User: The target is a YdhG-like domain-containing protein: MKSDEVDDFLGALWMSDEPRYQLVKRVRELIHSVDPKISEEVKYGGLLYSARSPFCGLFSYERHVALEFSRGAELPDRHQVLEGEGKLRRHIKIDKVGDLFKKNVREYVSLAFLAASQPLPRKGAAARAAAGVATPPVPAGPDAA

The starting design is an 88-residue minibinder: MSLEEIIKAAEELQKKVKKQKGKEVSSDALSMLLEIPDALLKTAEDPKLRKKVVKTMAKAHKKGMDKKSVEKALKTLKKIAKKAKKQQ

A model of the two together, with the target as the first chain:
Amino acid sequence: MKSDEVDDFLGALWMSDEPRYQLVKRVRELIHSVDPKISEEVKYGGLLYSARSPFCGLFSYERHVALEFSRGAELPDRHQVLEGEGKLRRHIKIDKVGDLFKKNVREYVSLAFLAASQPLPRKGAAARAAAGVATPPVPAGPDAA
Amino acid sequence: MSLEEIIKAAEELQKKVKKQKGKEVSSDALSMLLEIPDALLKTAEDPKLRKKVVKTMAKAHKKGMDKKSVEKALKTLKKIAKKAKKQQ
């Protein structure tokens, strides 16, 4: 089961680096606080979060935690905390719990979750405009880790 | 991304990582790395190659994503991309 894999991942982190485990735990709590429908799985040695589609990943590296947004360039970045040189992928470095407030992390998780919760775009953009149906301009997709 | 573009992206990232000081890899380089396995899993049709992509990334994470482990992961991901290209 996917929850067993997450528990194993967190248990191993606790055993190897308890302060880092505490930081990761706080970030997980923040992410889940955004919506109870957010799913979580282990992938690439980190934690991947999904709504209708994957929208962020939580990766613990030797010197920092990274919260990765596969379509981060499409998120409004009013606090100017998104980093990254890629076309779409952006991230937030998290060094300590205080960074969650200082860098407005919940806002970015909420924005990414909302974008990933939109239905896939449909054919007939003209019909959509006439009907007033709002869909995200971003295709839902397999571009997340 | 086409397999050709994936190979080129891996080569460019290899150069960026090699230029990094010490044993650490910058957060930007680590973020760029994540695009490569994502693109491979969308593009490579062979399930054995897709499984090897996931294992390669998991192994690099287990070793700490330092410069040495990232360089090894990139070398392996590039080989996977080239093999996938030959299968097309």

Where do they meet?

Reply: The binder's helices 2 and 3 lie against target strands carrying F59, Y61, E68 and H91, and loops carrying Y44, R63, E85 and R89. All structures and binding effects here are computed estimates, presumably reasonable but not measured. Each variant is compared with the reference, the best design so far.

User: Is the D38F variant predicted to bind less well than the start?

Reply: Yes, far less well. In helix 2, binder D38 hydrogen-bonds to target Y44 and forms a salt bridge with target R89. A phenyl ring can do neither, which may be why no reliable complex emerges.

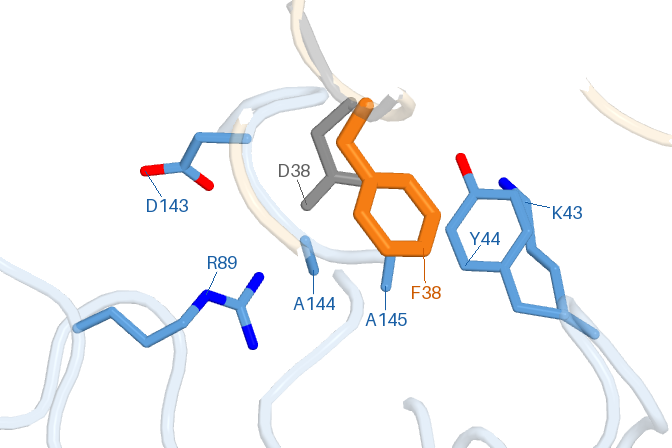
D38F overlaid on the reference pose, with the old side chain gray, the new one orange, and target residues including Y44 and R89 blue. Here and below, any dashes link polar atoms that lie close in one sampled model; the text goes by what most predictions agree on, which may be fewer bonds.

User: What is your best estimate of whether M32L strengthens, weakens or preserves binding?

Reply: Strengthens, by this estimate. Binder M32, in helix 2, has no lasting contact with the target, whereas leucine rests against target E85. Its less flexible side chain may settle more readily on that loop. M32L joins the reference.

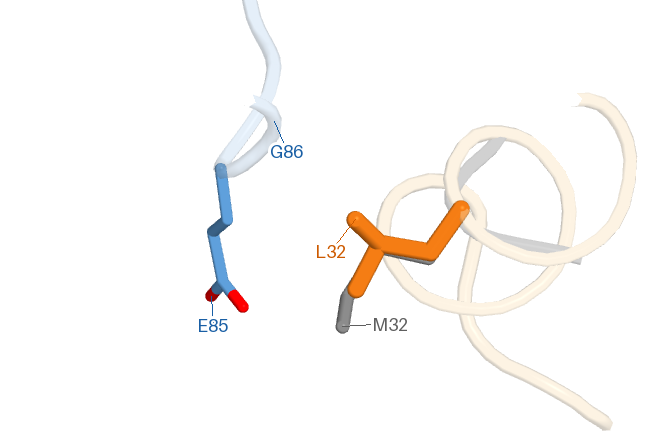
M32L beside target E85 and G86.

User: Does D28E leave predicted binding unchanged?

Reply: No, it drops sharply. Binder D28, in helix 2, touches target E85 and sits near the like charges of both E83 and E85. The variant cannot be placed with confidence; perhaps the longer glutamate pushes its charge closer to those acids.

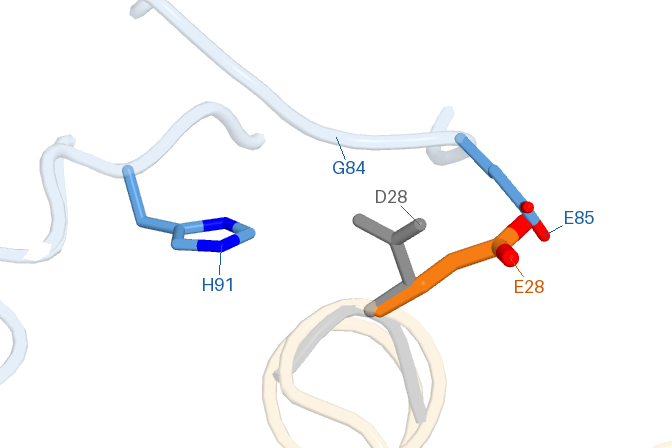
D28E overlaid on the reference pose, near target G84, E85 and H91.

User: Is the D38Q variant a weaker or stronger predicted partner?

Reply: Much weaker, it appears, with no dependable binding position. Glutamine can still hydrogen-bond, but it is longer than aspartate and neutral. Together with D38F, this suggests that the reference prefers a short acid beside target Y44 and R89.

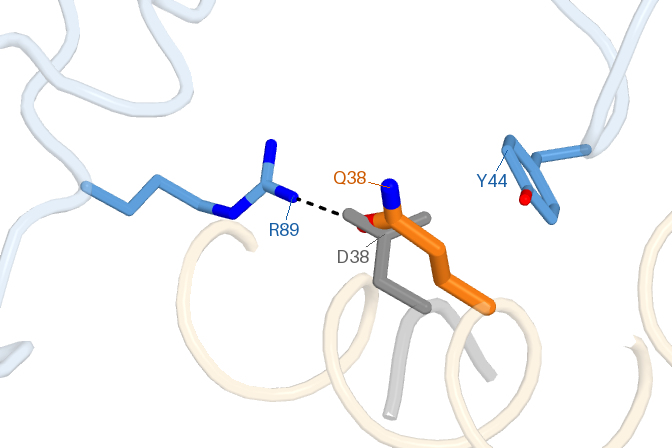
D38Q with target Y44 and R89.

User: Is E24Q expected to bind less well than the reference?

Reply: Yes, far less well. Binder E24, in a loop, forms a salt bridge with target R63. Glutamine still touches R63 and hydrogen-bonds to target E62, while binder S31 and E35 gain hydrogen bonds to target H91 and the K87 backbone, respectively. These apparently cannot replace the charge pair.

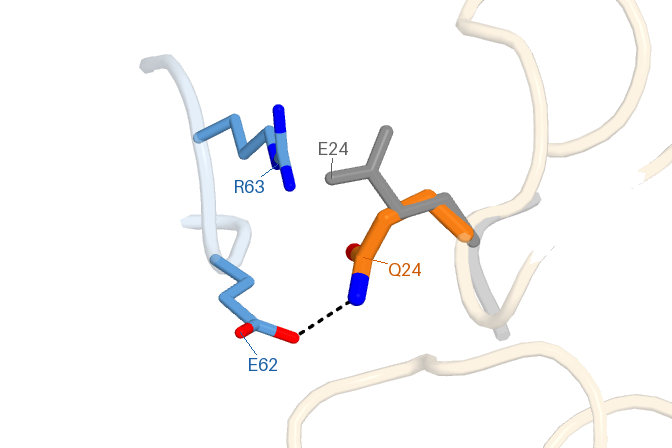
E24Q beside target E62 and R63.

User: Would you estimate that S27Q strengthens, weakens or preserves binding?

Reply: Weakens it greatly, by this estimate. Binder S27, in helix 2, hydrogen-bonds to target H91 and nestles against H91 and K93. Glutamine is probably too long for that spot, and the variant's placement becomes uncertain.

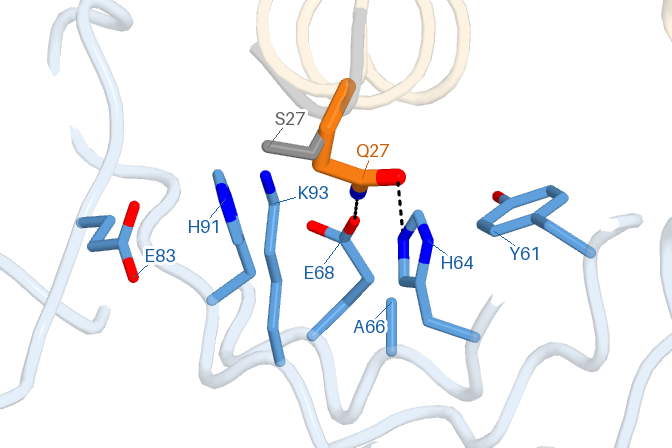
S27Q among target H64, H91 and K93.

User: Does L30V leave modelled binding as it is?

Reply: No, it falls steeply. Binder L30, in helix 2, lies against target Y61. Valine is also hydrophobic but may be too short to reach the ring, and it suits helices less well. No convincing complex results.

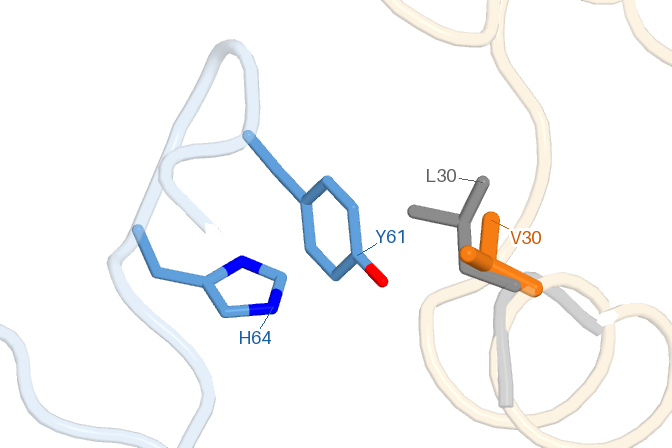
L30V near target Y61 and H64.

User: Does L34D make a weaker or stronger partner in the predictions?

Reply: Far weaker, it appears, without a reliable bound arrangement. Binder L34, in helix 2, presses against target F59, E68 and R89. Aspartate likely gives up that nonpolar packing while bringing a negative charge next to E68.

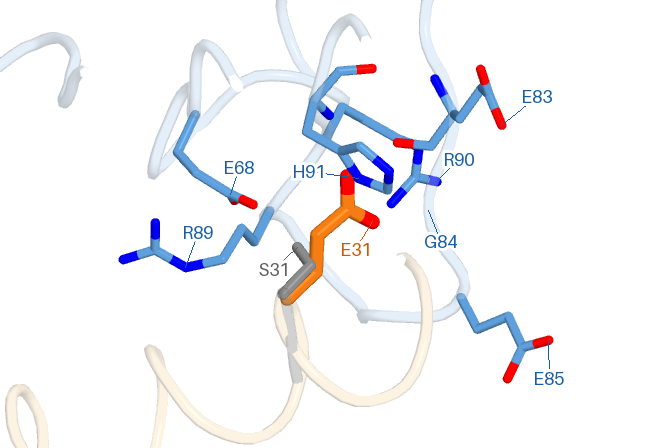
L34D with target F59, E68 and R89.

User: Is L30F predicted to bind less well than the reference?

Reply: Yes, by a wide margin. Phenylalanine could in principle stack on target Y61, where leucine rests, yet the variant has no trustworthy placement. Since valine also fares badly, shape seems to matter here beyond hydrophobicity.

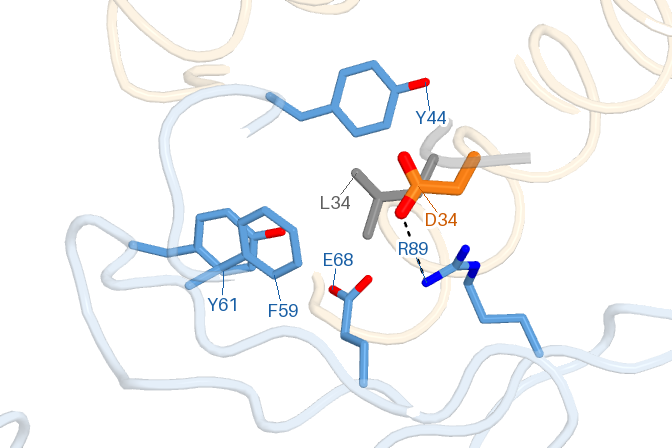
L30F overlaid on the reference pose, near target F59, Y61 and H64.

User: What is your estimate for S31E: stronger, weaker or preserved binding?

Reply: Much weaker, by this estimate. Binder S31, in helix 2, hydrogen-bonds to target E68 and touches target H91. Replacing its small hydroxyl with a larger acid probably causes crowding and repels E68. The bound structure is left in doubt.

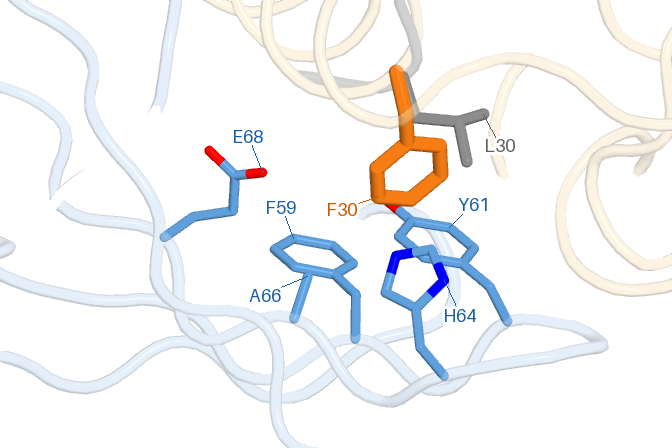
S31E overlaid on the reference pose, near target E68, R89 and H91.

User: Does H61Y leave computed binding unchanged?

Reply: No, it goes down. Binder H61, in helix 3, touches target G45 and Y61 and hydrogen-bonds to the G45 backbone. Tyrosine keeps these contacts, reaches target F9 and bonds to the target S60 backbone, but the binder shifts. Accommodating the larger ring may compromise the overall fit.

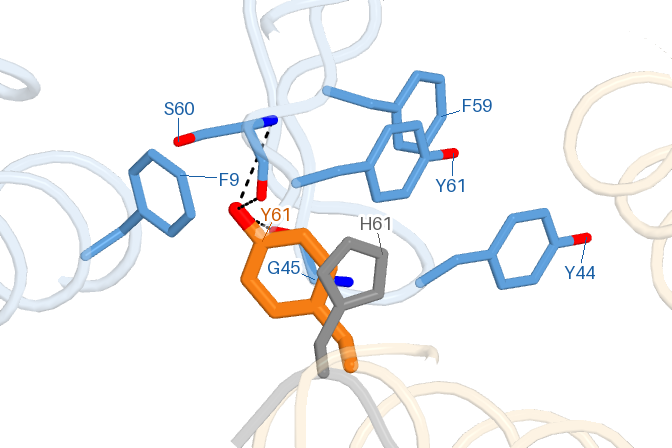
H61Y among target F9, G45, S60 and Y61.

User: Is the E35Q variant modelled as a weaker or stronger partner?

Reply: Far weaker, it appears. Binder E35, in helix 2, leans on target R89. Glutamine is nearly the same size yet yields no credible complex, suggesting that a negative charge near this arginine matters.

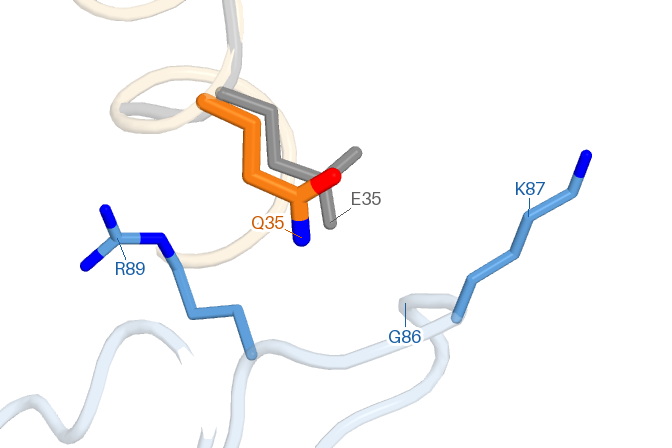
E35Q overlaid on the reference pose, beside target G86, K87 and R89.

User: Is H61I expected to bind less well than the reference?

Reply: Yes, far less well, and its position on the target is unclear. Isoleucine's side chain cannot make histidine's hydrogen bond to target G45. Tyrosine keeps that bond and loses less, so a compact polar ring seems the best fit.

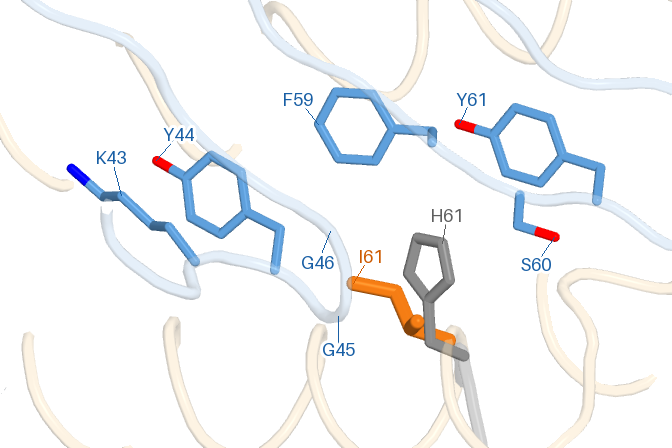
H61I overlaid on the reference pose, near target G45, S60 and Y61.

User: By your estimate, does M65V strengthen, weaken or preserve binding?

Reply: It is predicted to weaken it severely. Binder M65 reaches from a loop to target Y61. Short, branched valine presumably cannot span that gap, and no dependable docking emerges.

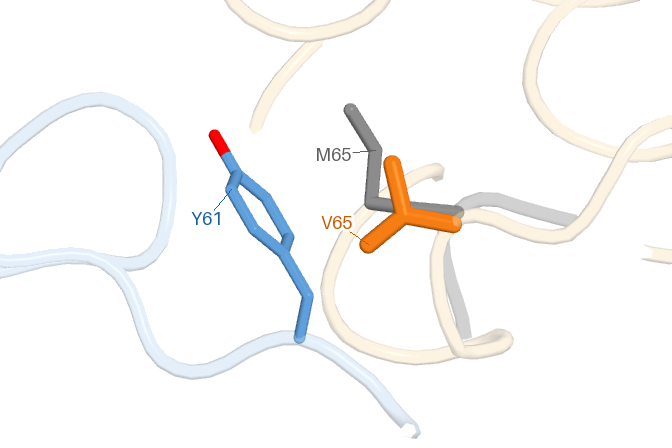
M65V beside target Y61.

User: Does L41E leave predicted binding unchanged?

Reply: No, it rises sharply. Binder L41, in helix 2, simply rests on target Y44. Glutamate keeps that contact, hydrogen-bonds to Y44 and forms a salt bridge with target K43, while the backbone of binder P37 also gains a bond to Y44. These gains seem to outweigh the loss of binder D38's salt bridge with target R89. The reference is now M32L/L41E.

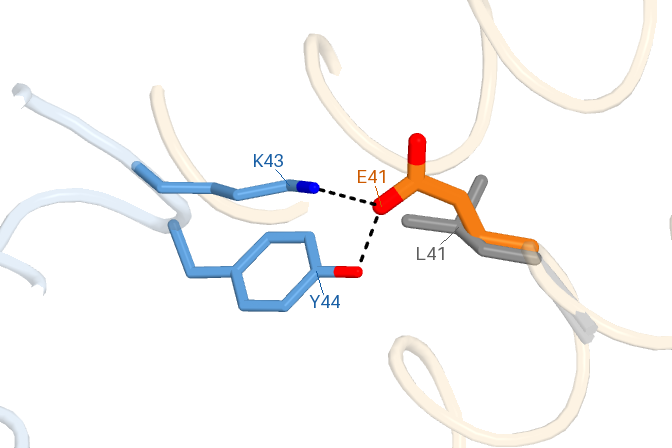
L41E with target K43 and Y44.

User: Is the L34I variant a weaker or stronger computed partner?

Reply: Much weaker, it appears. Isoleucine retains contact with target F59, E68 and R89 and picks up A145, but loses target Y44, which leucine touches in this reference. Branching next to the backbone may fit both the site and the helix less well.

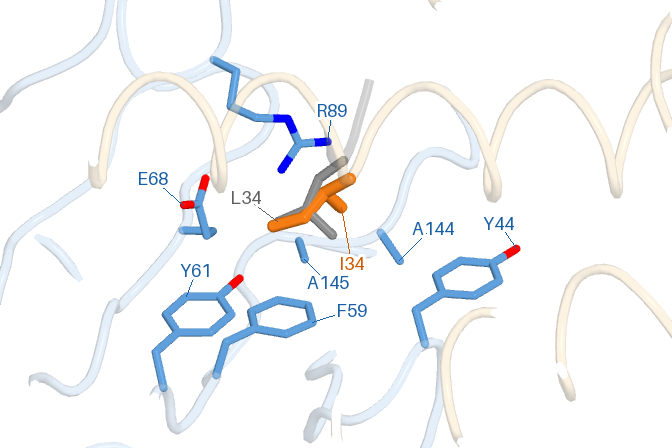
L34I among target Y44, F59, E68, R89 and A145.

User: Is S27V predicted to bind less well than the reference?

Reply: Yes, less well. Valine sits against target H64, H91 and K93 as serine does, but loses the hydrogen bond to H91. It costs less than glutamine did earlier, suggesting that both small size and the hydroxyl count.

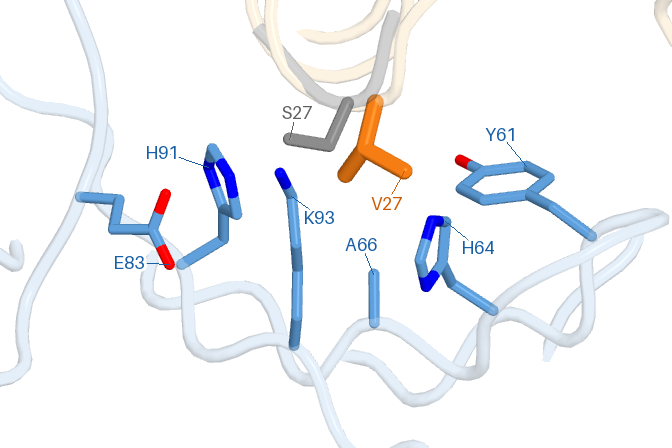
S27V near target H64, H91 and K93.

User: Would you expect L30D to strengthen, weaken or preserve binding?

Reply: Weaken it greatly, by this estimate, leaving no well-defined complex. Aspartate is short and charged, so it is probably a poor substitute for leucine against the ring of target Y61.

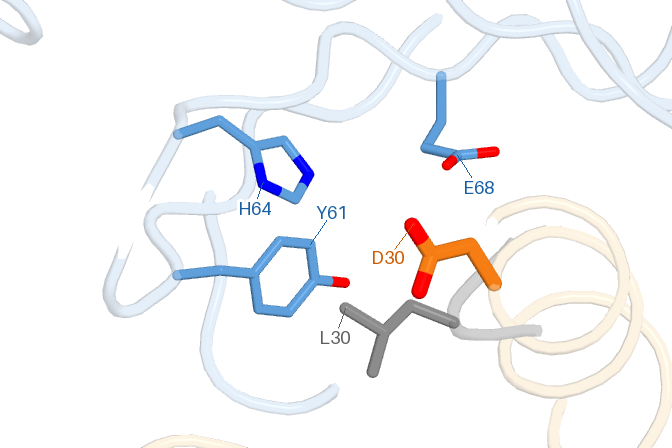
L30D overlaid on the reference pose, with target Y61, H64 and E68.

User: Does P37A leave modelled binding unchanged?

Reply: No, it goes up. Like proline, alanine touches target Y44 and hydrogen-bonds to it through the binder backbone, so local contacts do not explain the gain. Nearby, binder E35 now meets target G86 and K87 and bonds to the K87 backbone. Removing proline may let helix 2 settle against that loop. P37A is kept.

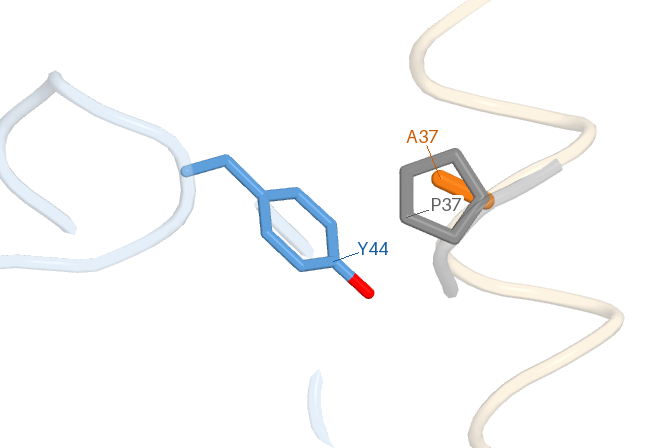
P37A beside target Y44.

User: Which design is best overall?

Reply: M32L/P37A/L41E, which has a confidently modelled interface and is predicted to bind far better than the start. Its sequence is: MSLEEIIKAAEELQKKVKKQKGKEVSSDALSLLLEIADALEKTAEDPKLRKKVVKTMAKAHKKGMDKKSVEKALKTLKKIAKKAKKQQ

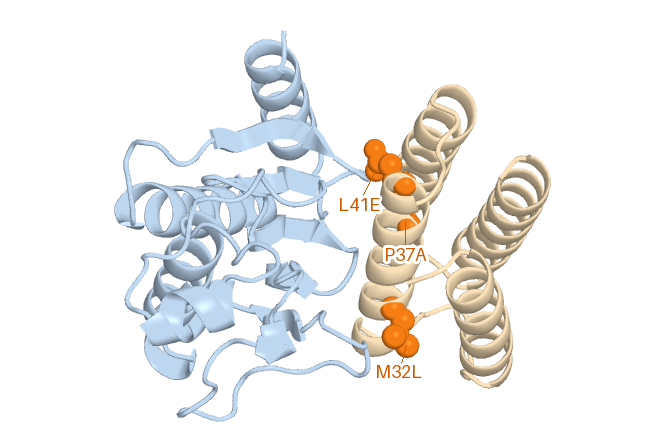
The whole final complex, with the target pale blue, the binder pale orange and the M32L/P37A/L41E side chains as orange spheres.

User: What does this target want from a binder?

Reply: The predictions favor a closely fitted hydrophobic center: binder L30 and M65 on target Y61, and binder L34 on target F59 and Y44. Beside it, they favor compact hydrogen-bonding side chains, with binder S27, S31 and H61 meeting target H91, E68 and the G45 backbone, respectively.

Acids are favored opposite basic residues: binder E24 at target R63, E35 at the K87 to R89 loop, and E41 at K43. Binder D38 outperforms both replacements, although in the final design it bonds to the target A144 backbone instead of its original partners. Within helix 2, alanine is preferred to proline at 37, and leucine to methionine at 32, though L32 has no steady target contact in the final complex.

The predictions argue against neutralizing binder E24, E35 or D38, enlarging the serines or replacing H61, lengthening D28 near target E83 and E85, and putting charge at binder positions 30 or 34. Even the hydrophobic swaps tried at 30, 34 and 65 fare badly, so reach and shape appear to matter as much as chemical class.